Side-chain swaps in a minibinder against a DUF2383 protein

The starting design was a helical minibinder of 94 residues, modelled against the helices of a DUF2383 domain-containing protein from Acetobacteraceae. Its long third helix lay along the target, with helices 1, 4 and 5 contributing from the sides. All structures were computed, so every effect on binding is a prediction rather than a measurement.

Target sequence: MRRSVTNSENDAYEKMVAGLRHAEEAAEELAMHRSDPMFMQIATNVGQMRERIIRVGHMAAVKRVGMG

Starting binder sequence: MERVREFLREYLSEEELEEFERNPSRKSYLRAVLLALRRAIRIAIVNAEQYIELLKEDFDEDDPENRRILRELEEMVEGMDFTEFFEEVLRRLR

Folding the sequences together gives this model.
Amino acid sequence: MRRSVTNSENDAYEKMVAGLRHAEEAAEELAMHRSDPMFMQIATNVGQMRERIIRVGHMAAVKRVGMG
Amino acid sequence: MERVREFLREYLSEEELEEFERNPSRKSYLRAVLLALRRAIRIAIVNAEQYIELLKEDFDEDDPENRRILRELEEMVEGMDFTEFFEEVLRRLR
Repeated sequence: MRRSVTNSENDAYEKMVAGLRHAEEAAEELAMHRSDPMFMQIATNVGQMRERIIRVGHMAAVKRVGMG
Repeated sequence: MERVREFLREYLSEEELEEFERNPSRKSYLRAVLLALRRAIRIAIVNAEQYIELLKEDFDEDDPENRRILRELEEMVEGMDFTEFFEEVLRRLR
């Protein structure tokens, strides 16, 4: 039971990170094809969110497993 | 290019992909990428919300660091609302 909940957390974390990476890559591609600053703004914002999520999510995952 | 085509296949609906393939152009390509990006962001938000809910079930709420982690994640998800931007840019690509 507790192991099932922990596996679900890891799965959700990994899906969250992968989805943000895909979105960042797509936004960067759009920014390369158009000079509208809105595309670069999206890429920057998504990239910053991805970096923060990875850091915070990793800390949360380690803490949840009882290591910290 | 090949990476973007994989992205389109992963995130476009069958109808959107068929529409793009039926009438490919630079404008149609940019529109297709925008639609796929919108869906990718929506999926990322759903996954983040699920992760946050799972953490809430297991975090000790008296731990101030746990509360900070949850607040940062929730604020981040709130900052990912690009609905008005997508509506404006998609309108301009018509």

Below, residues belong to the binder unless assigned to the target.

(1) The first variant had tyrosine in place of both Thr83 and Leu90, helix 5 residues without steady target contacts. It was predicted to bind more readily and became the running best. Neither tyrosine engaged the target, but Tyr29 and Val33 gained packing on target Glu29. Any benefit was probably indirect, perhaps through the binder's own packing.

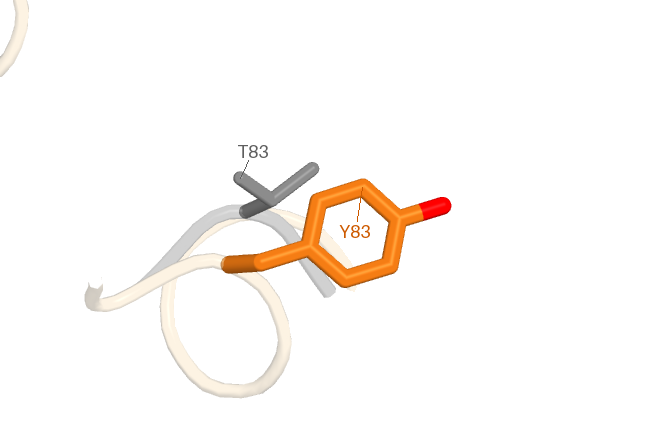
Tyrosine in place of Thr83, with no target residue near enough to draw; close-ups show old side chains gray, new ones orange and target residues blue. Each close-up shows one of several predicted models, with close polar atoms joined by dashes; the text follows the consensus of the predictions, so the two can differ.

(2) Leucine in place of Met76 came with arginine for Phe82 and alanine for Val89 and Leu93. Met76, in helix 4, had touched target Arg52, Ile53 and Val56. In helix 5, Phe82 had covered target Val46 and Met49, Val89 had met target Met38 and Phe39, and Leu93 had grazed target Arg34. The expected effect on affinity was strongly detrimental. Leu76 kept most of its contacts, but the helix 5 replacements kept none, suggesting that this hydrophobic patch needed nonpolar cover.

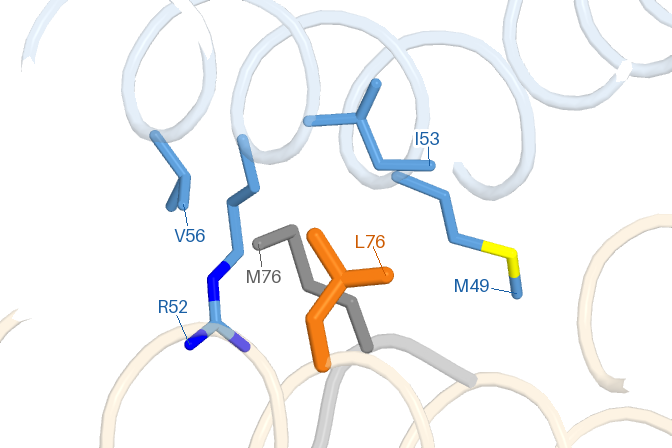
Leucine in place of Met76, with target Met49, Arg52, Ile53 and Val56.

(3) Aspartate went in place of Asn47, a helix 3 residue lying on target Ala12, Lys15 and Met16. Asparagine also replaced Ile69 (on target Met59 and Ala60), glutamine replaced Glu72 (paired with target Arg52), and threonine replaced Val89. The predicted outcome was a steep decline. Asp47 retained only target Met16, Gln72 traded its salt bridge for a hydrogen bond, and Asn69 and Thr89 made less contact. Added polarity against nonpolar surface was a plausible cost.

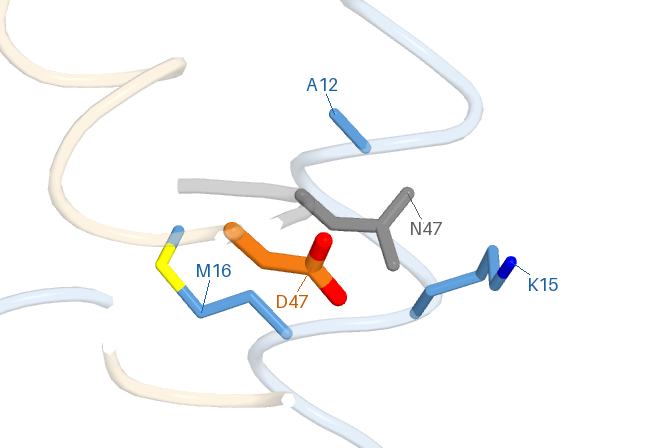
Aspartate in place of Asn47, with target Ala12, Lys15 and Met16.

(4) Leucine was put in place of Ala48, which rested on target Met16, and glutamate in place of Arg68, which brushed target Met59. In the model, this was a setback. Leu48 reached no new partner, Glu68 had no steady one, and Leu30 slipped off target His33. Extra bulk at position 48 may have displaced helix 3.

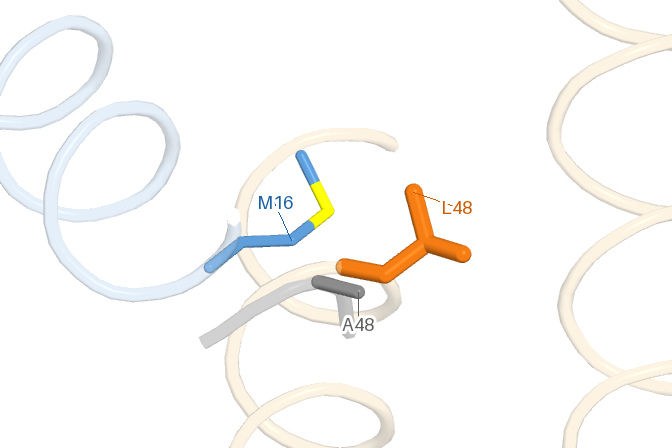
Leucine in place of Ala48, with target Met16.

(5) This variant had glutamine in place of Asn47 and phenylalanine in place of Leu30, which sat early in helix 3 against the target's Leu30, His33 and Arg34. Predicted binding was far worse. No reliable pose emerged, so contacts offered no explanation, and either swap could have been responsible.

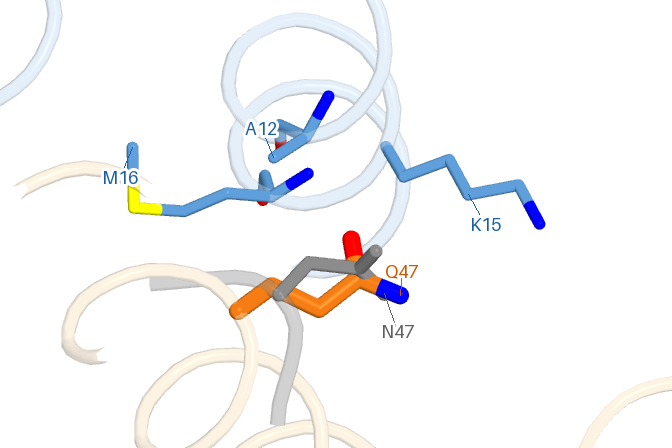
Glutamine in place of Asn47, with target Ala12, Lys15 and Met16.

(6) Tryptophan in place of Ile43, which skimmed target Lys15, accompanied arginine for Leu55, which touched target Ala60, and methionine for Glu72, the partner of target Arg52. The binder was now expected to bind much less readily, and could not be placed with confidence. Methionine cannot form a salt bridge, but the bulky ring or the new charge might have mattered as much.

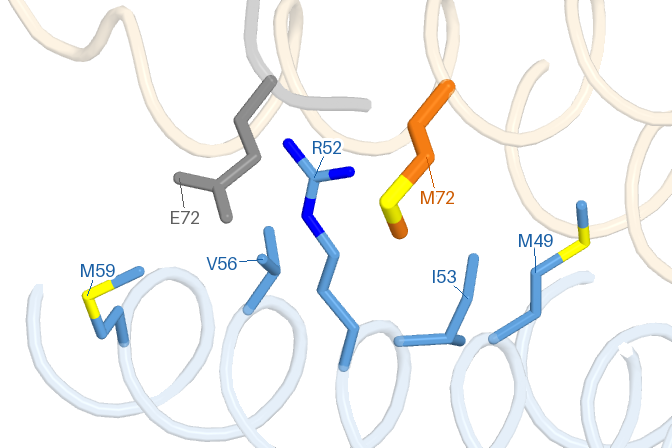
Methionine in place of Glu72, overlaid on the earlier pose, with target Met49, Arg52, Ile53, Val56 and Met59.

(7) Tyrosine went in place of Asn47, and leucine in place of both Met80, a loop residue on target Leu20, and Arg92, which paired with target Asp36. The computed effect on affinity was detrimental. Tyr47 lost target Ala12, Leu80 shifted to target Asn45, Val46 and Met49, and Leu92 lost the salt bridge. The new packing apparently did not repay these losses.

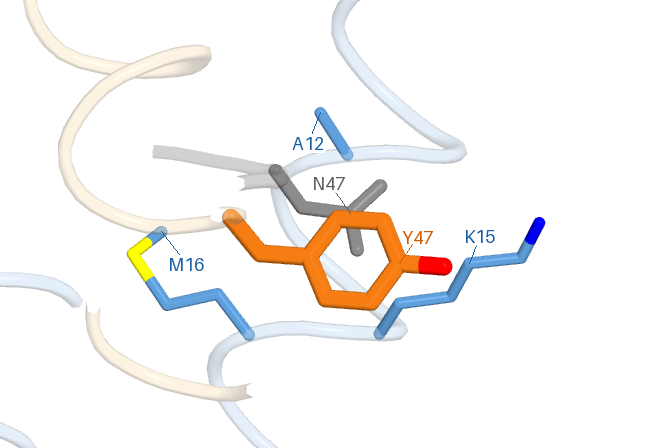
Tyrosine in place of Asn47, with target Ala12, Lys15 and Met16.

(8) Tryptophan was placed at Tyr11 and Phe59, glutamate at Tyr29 and glutamine at Leu37. Tyr11 and Tyr29 had hydrogen-bonded to target His22 and Glu29, respectively. Phe59 had touched target Ala60, and Leu37 had covered target Ala23, Ala26 and Ala27. The modelled result was a severe decline, without a trustworthy pose. Removing both hydroxyl groups and setting an acid opposite target Glu29 were possible causes.

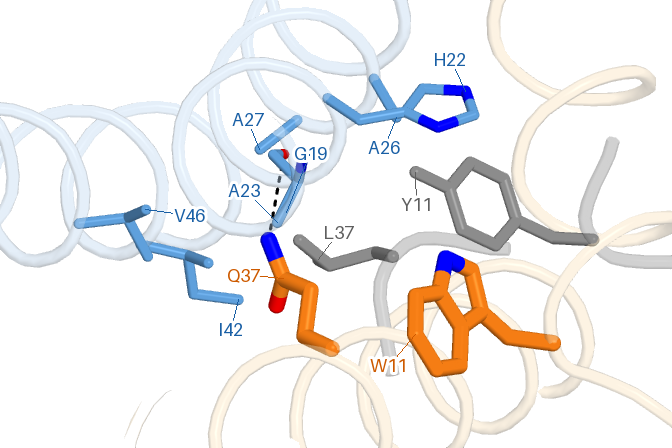
Glutamine in place of Leu37 and tryptophan in place of Tyr11, with target residues including His22, Ala23, Ala26 and Ala27.

(9) Alanine went in place of Leu37, on the same target alanines, and of Leu73, which met target Val56 from helix 4. Serine replaced Met1, which had no steady partner. The swaps amounted to a predicted improvement and were carried forward. Both new alanines touched the target only lightly, while Phe59 gained target Met1 and Arg64, and Ile69 gained target Lys63. Smaller side chains may have let the helices settle more favorably.

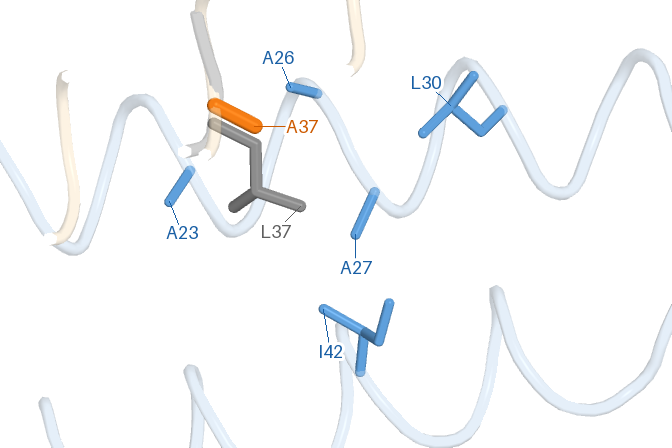
Alanine in place of Leu37, with target Ala23, Ala26, Ala27, Leu30 and Ile42.

(10) Isoleucine in place of Phe7, which lay on target His22 and Ala26 from helix 1, was combined with alanine in place of Ile41, which contacted target Ala23 and Val46. The computed call was better, making this the running best. Ile7 touched target His22 and Glu25, Ala41 just reached target Ala23, and Ala40 regained target His22. Reduced bulk again seemed to suit this stretch, although the swaps were not separated.

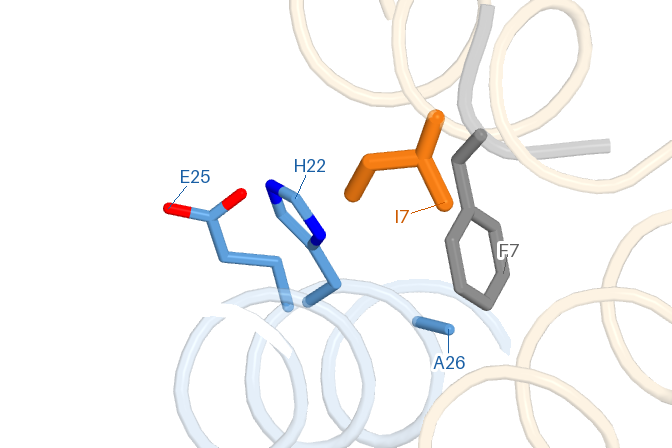
Isoleucine in place of Phe7, with target His22, Glu25 and Ala26.

(11) Valine went in place of Leu34, which touched the target's Leu30, and phenylalanine in place of Glu87, which had no steady target contact. The variant was predicted to bind about as before and was not retained. Val34 preserved the contact and Phe87 made none, suggesting that a shorter aliphatic side chain sufficed at position 34.

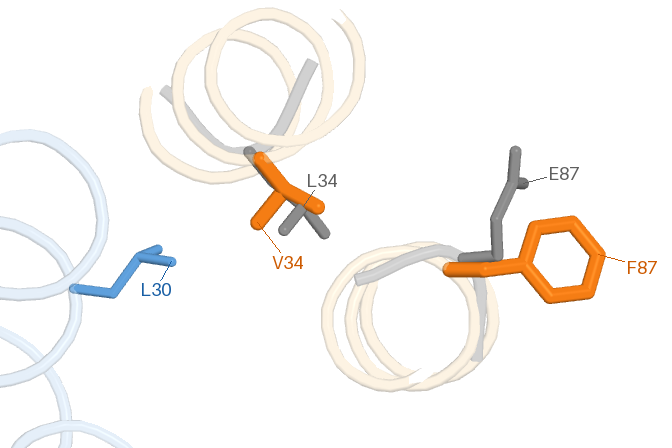
Valine in place of Leu34 and phenylalanine in place of Glu87, with target Leu30.

(12) Helix 4 received aspartate in place of Glu65 and arginine in place of Glu75, whose salt bridges had been with target Lys63 and Arg52, respectively. Essentially no effect on affinity was expected, and the running best stood. Asp65 kept its bridge, whereas Arg75 put a like charge near target Arg52. The Glu75 bridge therefore appeared dispensable.

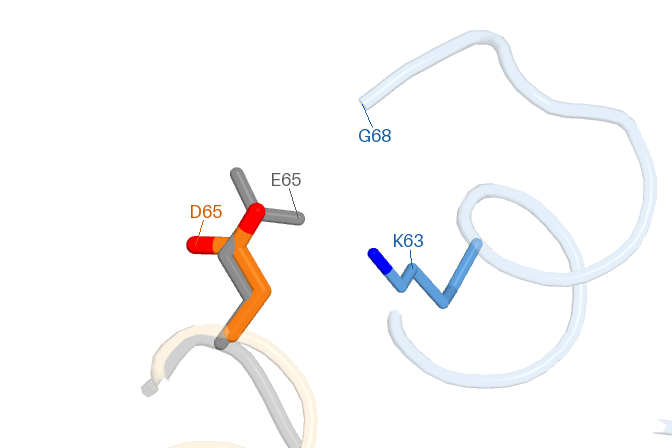
Aspartate in place of Glu65, with target Lys63 and Gly68.

(13) Alanine was put in place of Leu30, then on the target's Leu30 and His33, and arginine in place of Tyr51, which spanned target Glu9, Tyr13, Met16 and Ile53. Predicted binding declined sharply, and no dependable pose was found. Both swaps removed nonpolar surface from helix 3, which may have loosened it at two distant sites.

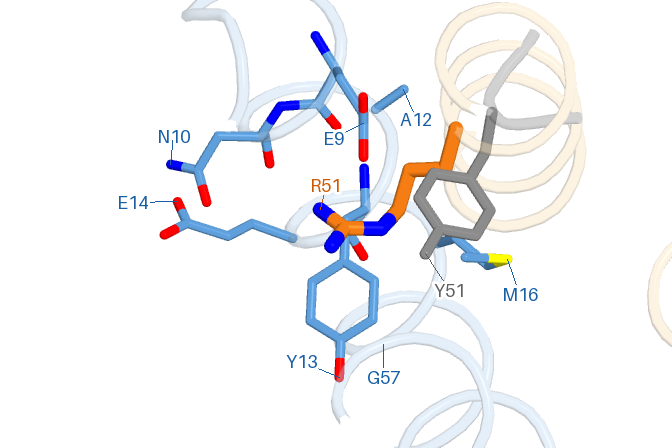
Arginine in place of Tyr51, overlaid on the earlier pose, with target residues including Glu9, Tyr13 and Met16.

(14) This variant had tryptophan in place of Gln50, which touched target Ala12, and serine in place of Asp63, a loop residue paired with target Lys63. The prediction was a setback. Trp50 found no additional partner, Ser63 lost the salt bridge, and Asp58 lost its hydrogen bond to the backbone of target Arg2. Weaker polar pairing at this end was a likely contributor.

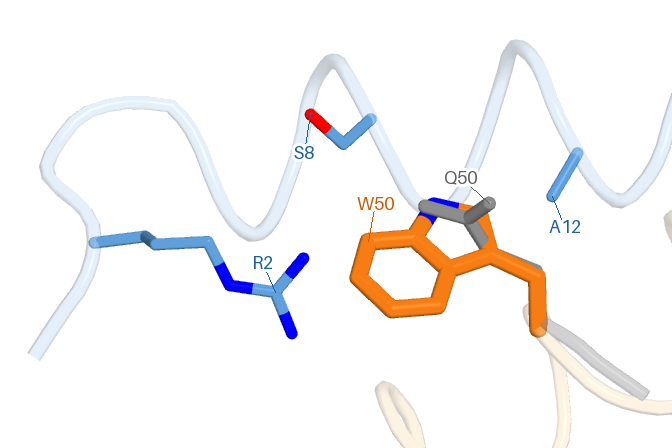
Tryptophan in place of Gln50, with target Arg2, Ser8 and Ala12.

(15) Isoleucine went in place of Ala40, which faced target Gly19, His22 and Ala23, and of Leu54, which faced target Ser8 and Glu9. The modelled verdict was much worse. Both isoleucines kept those partners, but Ala44 lost target Gly19 and Asn47 lost target Ala12. A larger residue at position 40 may have propped the helices apart.

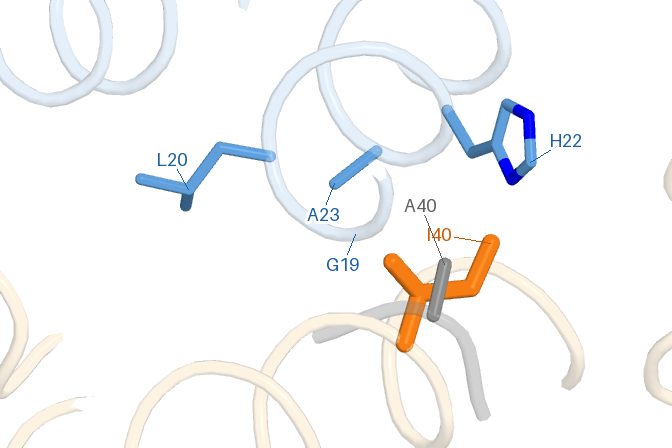
Isoleucine in place of Ala40, with target Gly19, Leu20, His22 and Ala23.

(16) Arginine in place of Gln50, still on target Ala12, came with lysine for Arg3, valine for Leu34 and leucine for Met76. Arg3 had been near target Arg21, Leu34 on the target's Leu30, and Met76 on target Met16 and Ile53. The binder was predicted to bind more readily and became the running best. Arg50 formed a salt bridge with target Asp11, despite nearby target Lys15, and Lys3 avoided target Arg21. Val34 kept its contact, and Leu76 lay on target Arg52 and Ile53. Better charge matching was a plausible reason, and the presence of Leu76 here pointed to helix 5 as the weakness of variant 2.

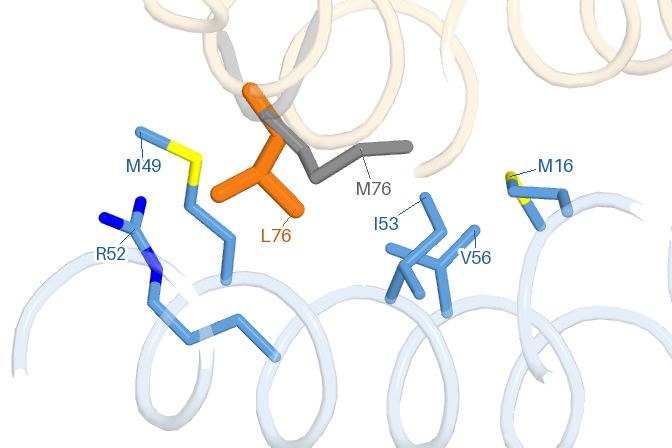
Leucine in place of Met76, with target Met16, Met49, Arg52, Ile53 and Val56.

(17) Tyrosine went in place of Phe82, which covered target Leu20, Val46 and Met49. Tryptophan replaced Phe59, which lay on target Met1, Ala60, Lys63 and Arg64, and isoleucine replaced the lightly engaged Leu55. The expected effect on affinity was unfavorable. Tyr82 left target Leu20 and Met49 for Ile42 and Asn45, Trp59 retained only target Ala60, and Ile55 remained marginal. Both aromatic sites seemed to fit phenylalanine better.

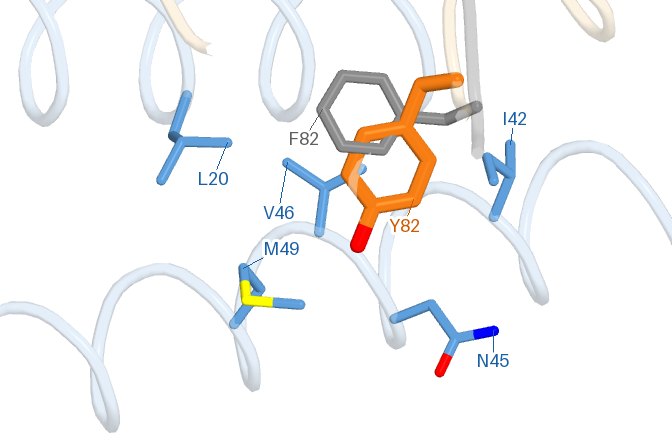
Tyrosine in place of Phe82, with target Leu20, Ile42, Asn45, Val46 and Met49.

(18) Serine in place of Asn47, still on target Ala12, Lys15 and Met16, was joined by leucine for Ala40, on target His22 and Ala23, and isoleucine for Val4, on target Glu29. The computed outcome was a decline. Ile4 added target Glu25 and Leu40 kept its partners, but Ser47 lost target Ala12 and the Arg50 salt bridge disappeared. Crowding at position 40 or poorer fit at 47 could have shifted helix 3.

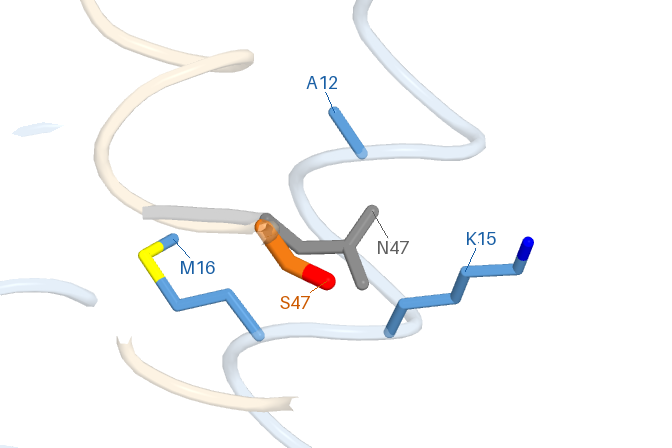
Serine in place of Asn47, with target Ala12, Lys15 and Met16.

(19) Histidine went in place of Arg26, which hydrogen-bonded to the backbone of target His33, and leucine in place of Ala73, which grazed target Ile53 and Val56. Overall, the model indicated a setback. His26 made contact without the hydrogen bond, Leu73 packed against target Val56, and Asp58 lost target Arg2. Either the missing bond or the restored bulk could have been the cause.

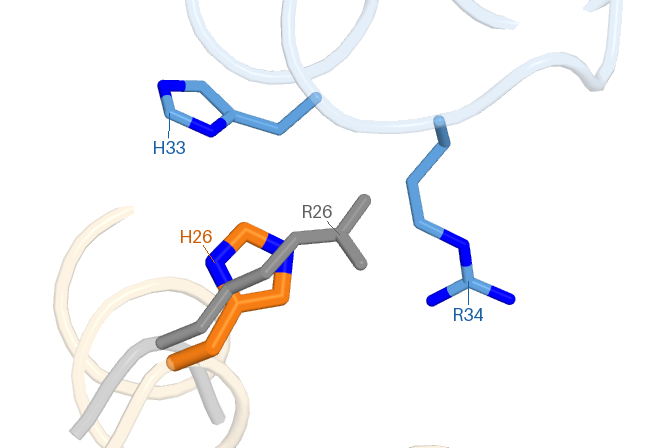
Histidine in place of Arg26, with target His33 and Arg34.

Variant 16 was the best design overall and incorporated the swaps from variants 1, 9 and 10. It had a confidently modelled interface and was predicted to bind far better than the starting design.

Final binder sequence: SEKVREILREYLSEEELEEFERNPSRKSYLRAVVLAARRAARIAIVNAERYIELLKEDFDEDDPENRRILREAEELVEGMDFYEFFEEVYRRLR

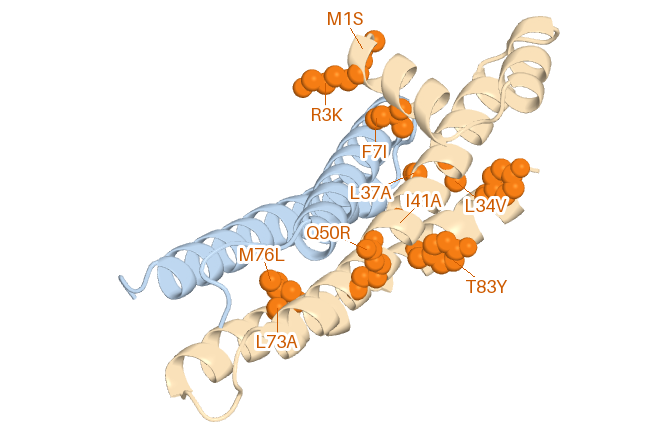
The final complex, with the target pale blue, the binder pale orange and side chains that differ from the start as orange spheres.

Because swaps always came in groups, preferences at single positions remained inferences. The predictions favored a helix 3 with small residues at 37, 40 and 41, opposite the target's glycine- and alanine-rich stretch, and with Ala48 against target Met16. Larger nonpolar side chains suited the flanks: Leu30 near target His33, Tyr51 over target Tyr13 and Met16, and Phe59 by target Ala60. Phe82, Phe85 and Val89 covered the hydrophobic patch around target Phe39, Ile42, Val46 and Met49. Asn47 was best left alone, since variants with larger, smaller or acidic residues there all fared worse.

The favored polar contacts were hydrogen bonds from Tyr11, Arg26 and Tyr29, a positive charge at 50 for target Asp11, and acids at 58, 63, 65 and 72 for target Arg64, Lys63 and Arg52. The predictions argued against added bulk at 40 or 48, tryptophan at 59, polar groups on the helix 5 packing face, and giving up the salt bridges at 63 and 72.